The starting design was a nanobody directed at a bacterial plasmid stabilization system protein, and it rested with all three CDR loops against a surface of strands, helices and loops. Residues are numbered sequentially along each chain, not by an antibody scheme.

Target sequence: MRKLVWDSSFKHAFKKHTKNNQKLKELIFTAVDELAKDPFQAKLKTHKLSGQLKGLWACWVEYDCRIIFTFEYDKETNEEIIVLIDLGTHDEVY

Starting design: EVQLVESGGGLVQAGGSLRLSCAASGSISIVLTMGWYRQAPGKQRVVVASIALLGRTDYSNSVKGRFTISRDNAKNTVYLQMNSLKPEDTAVYYCWLRALGNLQYWGQGTQVTVSS

Computed backbone of the complex, before any changes:
Amino acid sequence: MRKLVWDSSFKHAFKKHTKNNQKLKELIFTAVDELAKDPFQAKLKTHKLSGQLKGLWACWVEYDCRIIFTFEYDKETNEEIIVLIDLGTHDEVY
Amino acid sequence: EVQLVESGGGLVQAGGSLRLSCAASGSISIVLTMGWYRQAPGKQRVVVASIALLGRTDYSNSVKGRFTISRDNAKNTVYLQMNSLKPEDTAVYYCWLRALGNLQYWGQGTQVTVSS
Repeated sequence: MRKLVWDSSFKHAFKKHTKNNQKLKELIFTAVDELAKDPFQAKLKTHKLSGQLKGLWACWVEYDCRIIFTFEYDKETNEEIIVLIDLGTHDEVY
Repeated sequence: EVQLVESGGGLVQAGGSLRLSCAASGSISIVLTMGWYRQAPGKQRVVVASIALLGRTDYSNSVKGRFTISRDNAKNTVYLQMNSLKPEDTAVYYCWLRALGNLQYWGQGTQVTVSS
């Protein structure tokens, strides 16, 4: 499993989106766990972003929720890590 | 190295408008959050507005409805449209960016003076 890092912007977005939505909170945790196991699983629909978000990736959580993330390299362990950056709706991302 | 260049400050009459801009130059990683702080004479530097990567904004209560923050990710540039300016908005305004890897950058500041 890859190591995941929660950027402060992801933490903020998570708190905002899940404040009164326990079901979405559980869906996001499930997607994050699956992302750590294999980010390229078909159900995650992982893809590169373009335009103003070039260099970042998105994966699917549910109908109107995407995780924005990127891959970084941990210099100390020489391992690839996943940095969780933001949560967005379809229209916010595309 | 990364440098932030603010522009758009100056002297304006109460009720007037100014637009601040801040562009990052140099080799910079993906910019996650951009914002504006201000420091009035004798006071602490305080947040005015911030904008996230996907465009979600936050404003201090003192500027809500009068100021609008925006960003252009292709140019790594943040803007602050300041309308209905008041003498209490007089301050040095600082641009601030946070990039991937938790790298933070500050501008040198631009003076905004609002006369009554």

The binder's Ile30 and Leu32, in CDR1, lay against target Leu56 and Ile85, respectively. In CDR2, its Leu53 and Leu54 both touched the target's own Leu53, while its Arg56 formed salt bridges with target Asp86 and Glu92, and its Asp58 paired with target Lys16. From CDR3, Arg98 engaged target Asp7 and Ser8, and Leu100 rested on target Thr70 and Glu72. Framework Asn73 touched target Gln52. All structures and binding effects described here were predicted by computation, not measured. Each variant was built on and compared with the baseline, the best design up to that point.

The CDR2 edit L53F was predicted to diminish binding sharply. The original leucine touched target Leu53, and the phenylalanine kept that contact while also reaching target Leu56. The added contact does not explain the loss, although a rigid ring may fit this hydrophobic patch poorly.

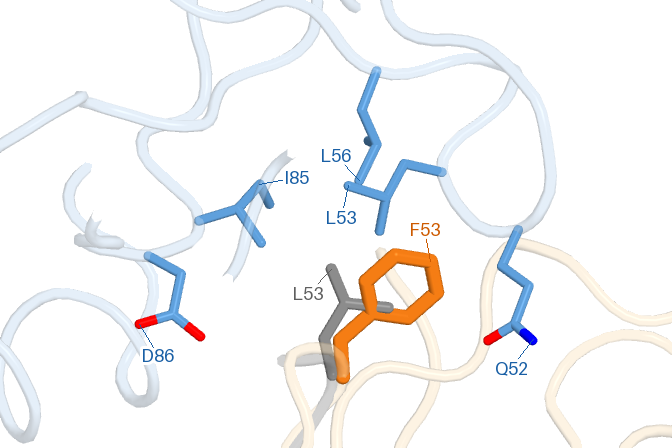
L53F beside target Leu53 and Leu56, with the old side chain in gray, the new one in orange and target residues in blue. Throughout, dashed lines are the polar contacts of just the one model drawn; the discussion ignores those that don't recur across predictions.

With I30L and L53W together, the modelled interface deteriorated severely. The original residues had rested on target Leu56 and Leu53, respectively, but the variant could not be placed on the target with confidence. Tryptophan's bulk is a plausible cause, given the phenylalanine result, though I30L may have contributed.

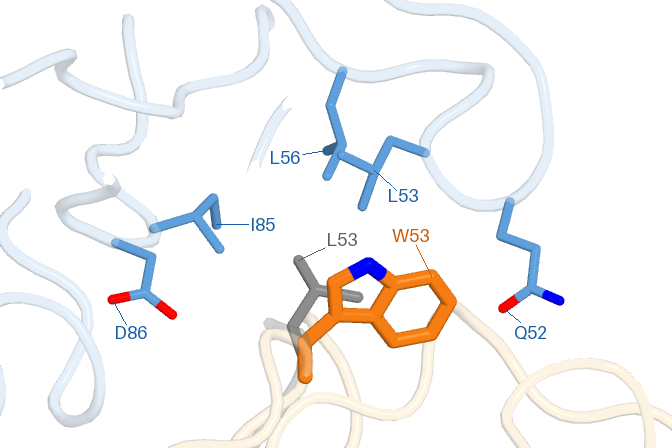
L53W near target Gln52, Leu53 and Leu56.

Pairing L32V with R98P was computed to be unfavorable. The shorter valine left target Ile85 for Ser9, and proline, which has no charge or hydrogen-bond donor, lost the arginine's links to target Asp7 and Ser8. Binder Leu100 also lost its contacts. Gains elsewhere, including binder Ile30 reaching target Thr70, apparently did not compensate.

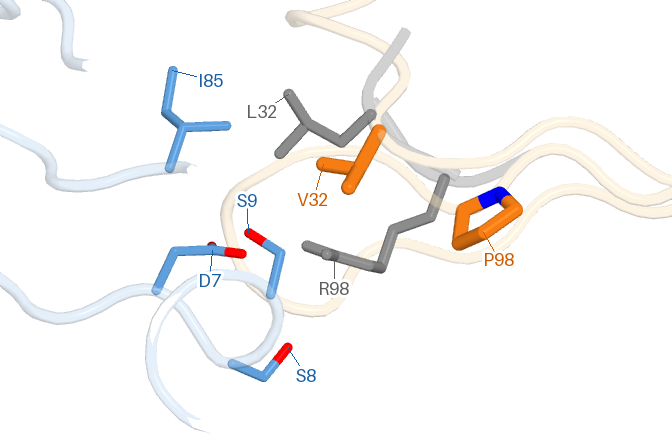
L32V and R98P with target Asp7, Ser8, Ser9 and Ile85.

The combination of L53Y and L100I was predicted to diminish binding greatly. Tyrosine kept the contact with target Leu53, added Gln52 and Leu56, and hydrogen-bonded to the Gln52 backbone. In CDR3, isoleucine held target Glu72 but lost Thr70. Either edit could be responsible, but an aromatic residue at binder position 53 had again accompanied a large loss.

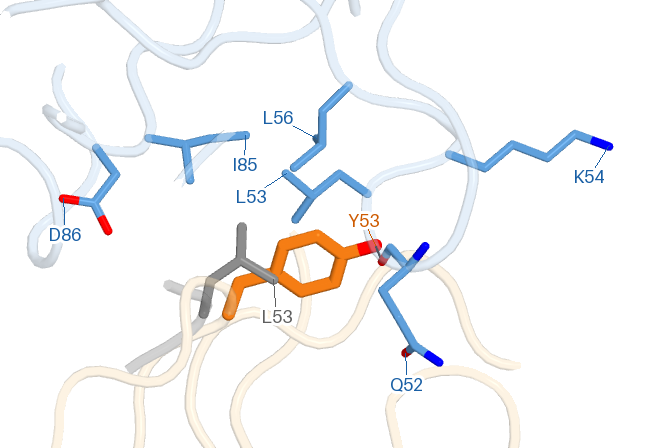
L53Y among target Gln52, Leu53, Lys54 and Leu56.

R56Y, in CDR2, caused the modelled interface to deteriorate. Arginine had bridged target Asp86 and Glu92 and donated a hydrogen bond to the Leu87 backbone, whereas tyrosine merely leaned on target Lys16. A neutral ring probably could not stand in for a positive group at this acidic site.

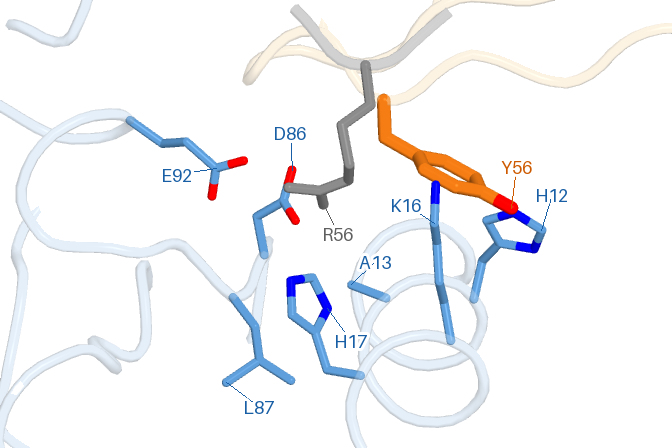
R56Y with target Lys16, Asp86, Leu87 and Glu92.

The CDR1 edit I30R was predicted to boost binding. Like isoleucine, arginine lay against target Leu56, but it also hydrogen-bonded to the backbone of target Gln52 and Lys54. Its long aliphatic stem and polar tip seem well suited to a hydrophobic spot bordered by loop carbonyls. This variant became the baseline.

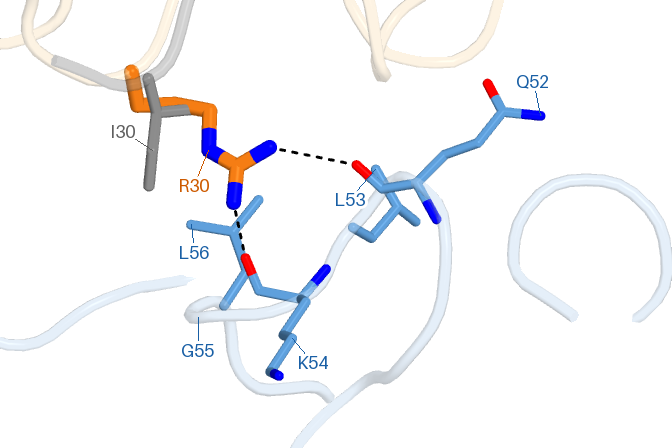
I30R alongside target Gln52, Lys54 and Leu56.

L54V, in CDR2, was computed to be unfavorable. Leucine had touched target Leu53 and Asp86, while valine kept Asp86 and traded Leu53 for Glu92. Giving up a hydrophobic partner for a charged one probably cost more than was recovered by new polar contacts from binder Arg56 and Asn73.

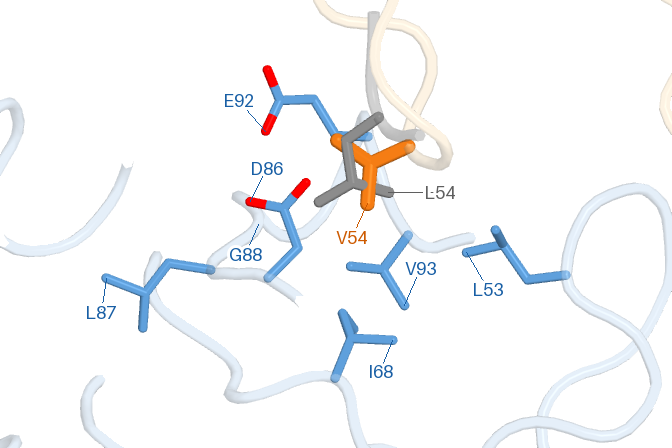
L54V with target Leu53, Asp86 and Glu92.

Under R98V, the modelled interface deteriorated markedly. The arginine's salt bridge to target Asp7 and hydrogen bond to Ser8 disappeared, and valine found no lasting partner. As a lone edit, it pointed to this polar site as a major anchor for CDR3.

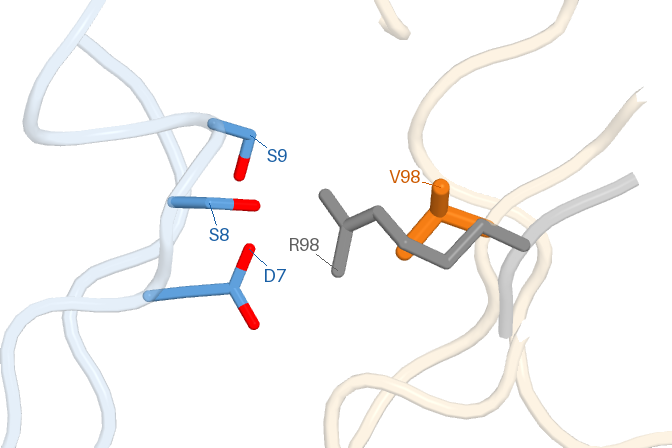
R98V opposite target Asp7, Ser8 and Ser9.

Together, I28T and L100V were predicted to diminish binding. Binder position 28, in CDR1, made no consistent target contact with either residue. Valine at position 100 kept target Glu72 but lost Thr70, as isoleucine had. Leucine's reach may therefore matter, although an indirect effect of I28T on its loop cannot be excluded.

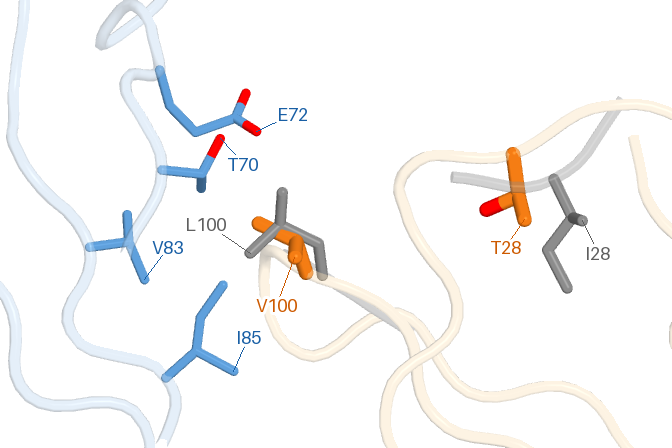
L100V and I28T, with target Thr70, Glu72, Val83 and Ile85.

When D58G was combined with G101R, the modelled interface improved. Binder Asp58, which in this baseline hydrogen-bonded to target His12, gave way to a glycine with no stable contact. In CDR3, the reverse happened, as a glycine without a partner became an arginine bonded to the backbone of target Tyr73. Binder Leu53 also reached target Leu56, and binder Arg56 regained its bridge to target Glu92. The new backbone bond is a plausible source of the gain, but neither edit was tested alone. Both were carried into the baseline.

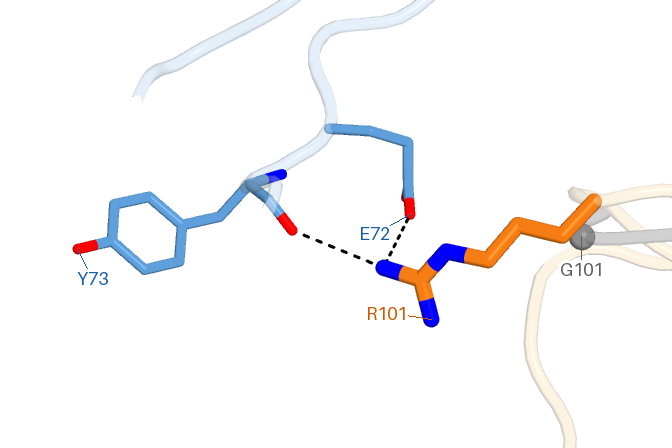
G101R next to target Glu72 and Tyr73.

The double edit R56K and R98K was computed to be unfavorable, even though it conserved charge. Lys56 lost the links to target Asp86, Glu92 and Leu87 and sat near the like charge of target Lys16. Lys98 only grazed target Ser8, where arginine had bonded to Asp7, Ser8 and Ser9. At one or both sites, arginine's longer reach and broad hydrogen-bonding head seem to matter beyond charge alone.

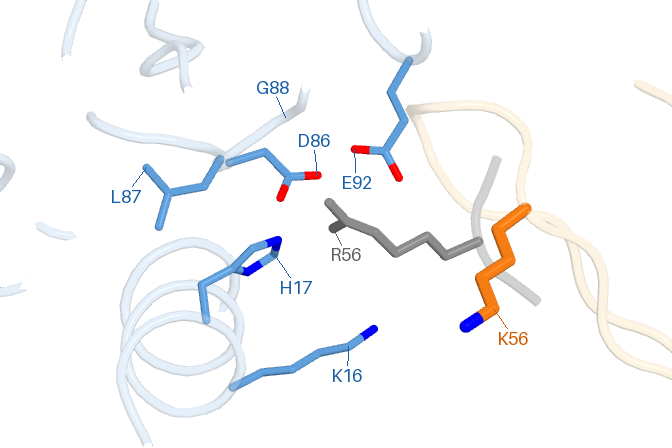
R56K with target Lys16, Asp86, Leu87 and Glu92.

Introducing L54F and L100F was predicted to diminish binding drastically. Binder Leu54 had nestled against target Leu53, Ile68 and Asp86, and binder Leu100 against target Thr70 and Glu72. No reliable binding arrangement emerged with the two rings, so crowding at either site remains a conjecture.

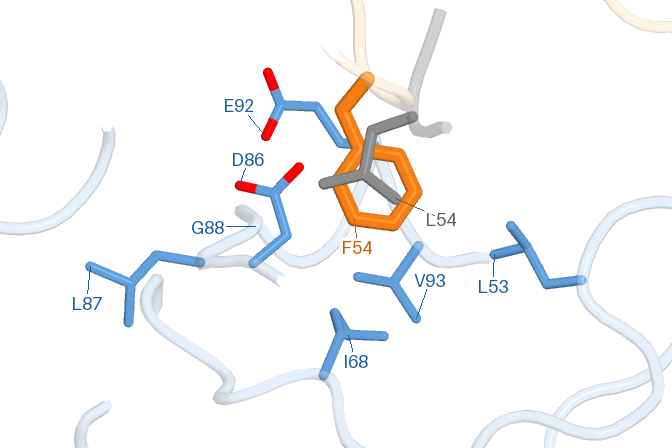
L54F near target Leu53, Ile68 and Asp86.

L54V, now applied to the updated baseline, again made the modelled interface deteriorate. Valine retained target Asp86 but reached neither Leu53 nor Ile68. This supported the inference that leucine's extra length serves to meet those hydrophobic side chains.

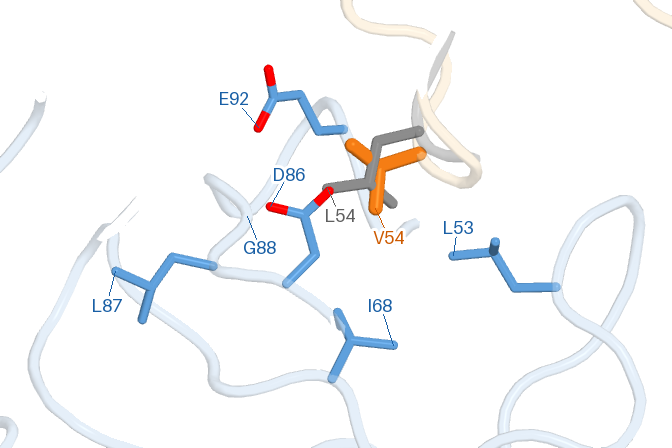
L54V with target Leu53, Ile68 and Asp86.

A variant carrying R30Y and R56H was computed to be strongly unfavorable. Tyrosine preserved the backbone bond to target Lys54 and the contact with Leu56, and added Gly55. Histidine, shorter than arginine and mostly neutral, replaced the network at target Asp86, Leu87 and Glu92 with a hydrogen bond to Glu92. The contacts point toward R56H, without clearing R30Y.

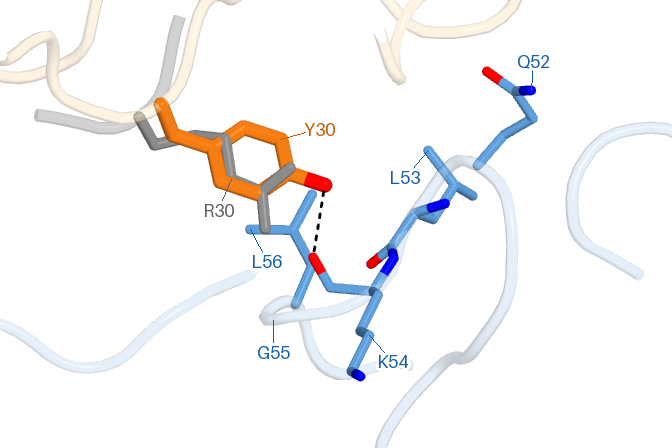
R30Y beside target Lys54, Gly55 and Leu56.

With R56L and R98F, the modelled interface deteriorated severely, and the binder's placement became uncertain. Both arginines had paired with acidic target residues, Arg56 with Asp86 and Glu92 and Arg98 with Asp7. Nonpolar side chains can make none of those salt bridges, which probably left the binder poorly anchored.

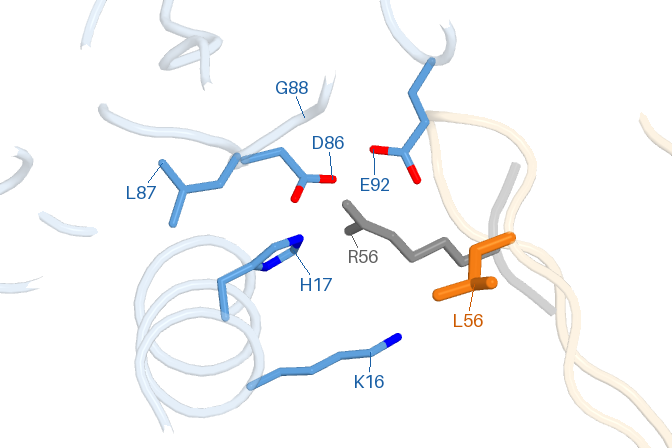
R56L with target Asp86, Leu87 and Glu92.

The neighboring CDR1 edits L32Y and T33D were predicted to diminish binding substantially. Tyrosine kept leucine's contact with target Ile85, added Val83 and hydrogen-bonded to Glu72, while aspartate lost threonine's faint touch on target Ser9. Binder Arg30 shifted from target Lys54 to Gly55, Thr70 and Glu72, and binder Arg98 lost its bond to target Ser8. The ring may have displaced the loop, or the new negative charge may have been unwelcome in the region of target Asp7.

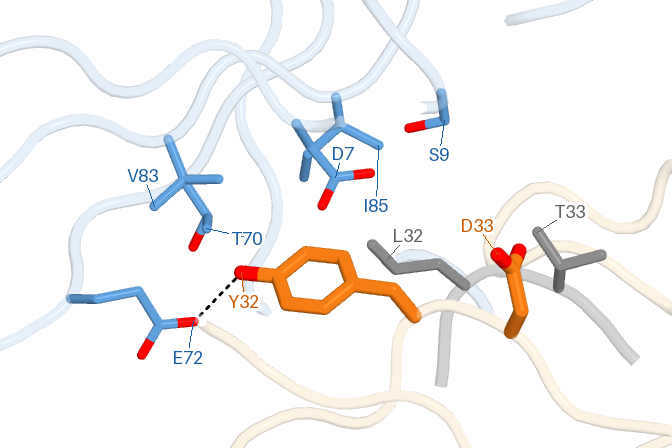
L32Y and T33D with target Asp7, Ser9, Glu72, Val83 and Ile85.

L103I, in CDR3, left predicted binding essentially unchanged. Neither side chain made a persistent target contact, consistent with a conservative swap away from the interface. The baseline was retained.

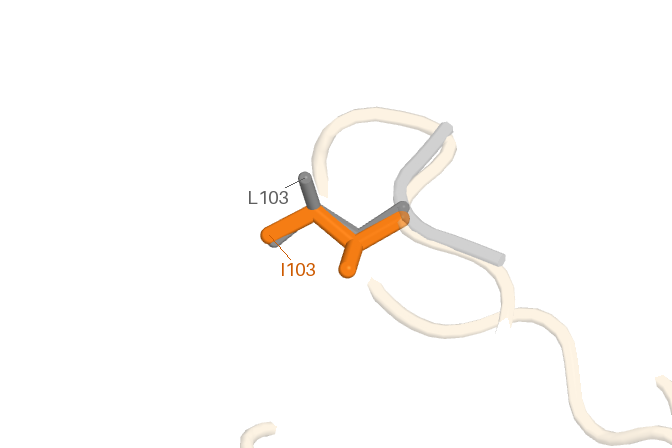
L103I, with no target residue close enough to be drawn.

Combining T33Q with L53I was computed to be favorable. Glutamine brushed target Ser8 as well as the Ser9 that threonine had grazed. Isoleucine stayed on target Leu56 but no longer touched target Leu53. These small changes do not clearly explain the gain, and the credit cannot be divided. Both edits entered the baseline.

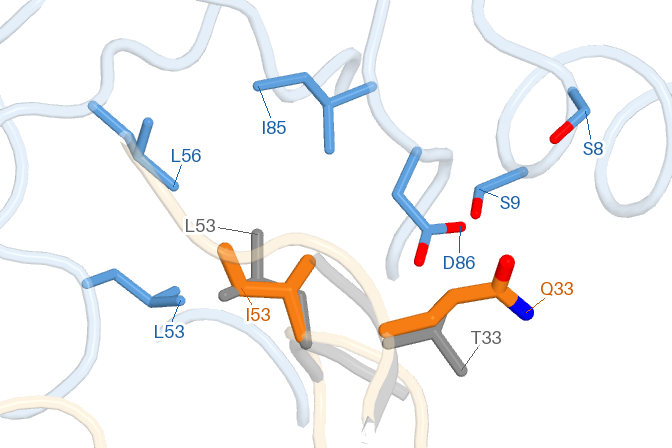
L53I and T33Q with target Ser8, Ser9, Leu53 and Leu56.

With L54V and G58E together, the modelled interface was about as good as before. Valine again lost target Leu53 and Ile68, touching Asp86 and Glu92, while glutamate packed against and hydrogen-bonded to target His12, where glycine had offered nothing. Binder Arg56 lost its bridge to target Glu92. Since L54V alone had been unfavorable, G58E may have offset it, but the pair was not adopted.

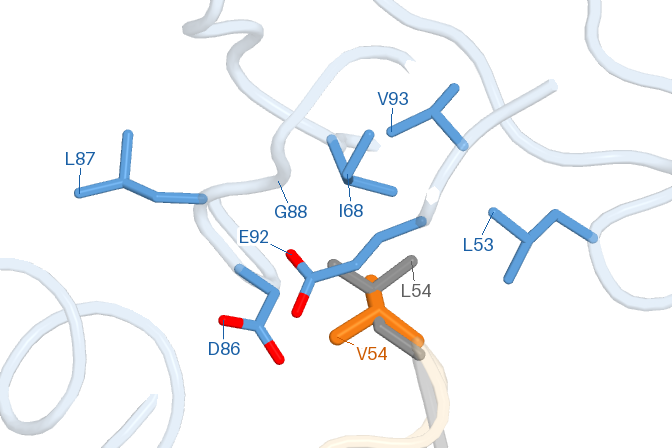
L54V among target Leu53, Ile68, Asp86 and Glu92.

The best design overall carried I30R, T33Q, L53I, D58G and G101R. It was predicted to bind far better than the starting design, with a confidently modelled interface.

Final design: EVQLVESGGGLVQAGGSLRLSCAASGSISRVLQMGWYRQAPGKQRVVVASIAILGRTGYSNSVKGRFTISRDNAKNTVYLQMNSLKPEDTAVYYCWLRALRNLQYWGQGTQVTVSS

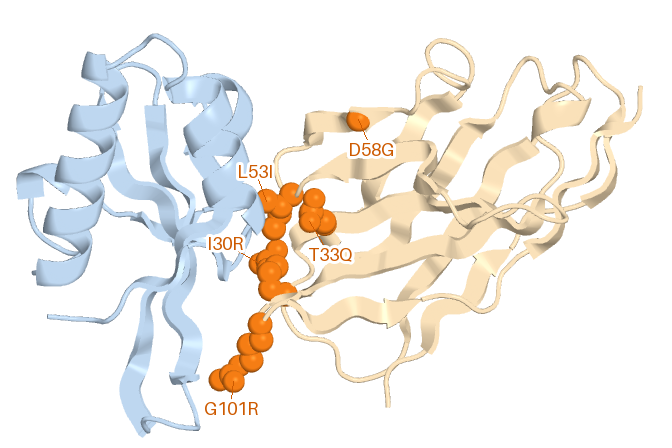
The whole final complex, with the target in pale blue, the binder in pale orange and side chains that differ from the start as orange spheres.

Against this target, the predictions favored arginine anchors around a patch of aliphatic packing. Binder Arg56 served target Asp86, Glu92 and the Leu87 backbone, while binder Arg98 served target Asp7, Ser8 and Ser9. Every variant replacing either fared worse, even with lysine. Arginine was also favored at binder position 30, where it covered target Leu56 and bonded to the Lys54 backbone. Binder Arg101, reaching the target's Tyr73 backbone, and binder Gln33, near target Ser8 and Ser9, have support only as members of paired edits.

For packing, the predictions favored leucine at binder position 54, long enough to reach target Leu53 and Ile68, and leucine or isoleucine at position 53, against target Leu56. Less certainly, they favored keeping binder Leu32 on target Ile85 and leaving binder Leu100 unchanged, although the latter was not among the final design's main contacts. They argued against removing the arginine anchors, shortening binder Leu54 on its own, and introducing aromatic rings, most clearly at binder position 53, where extra contacts came with weaker predicted binding.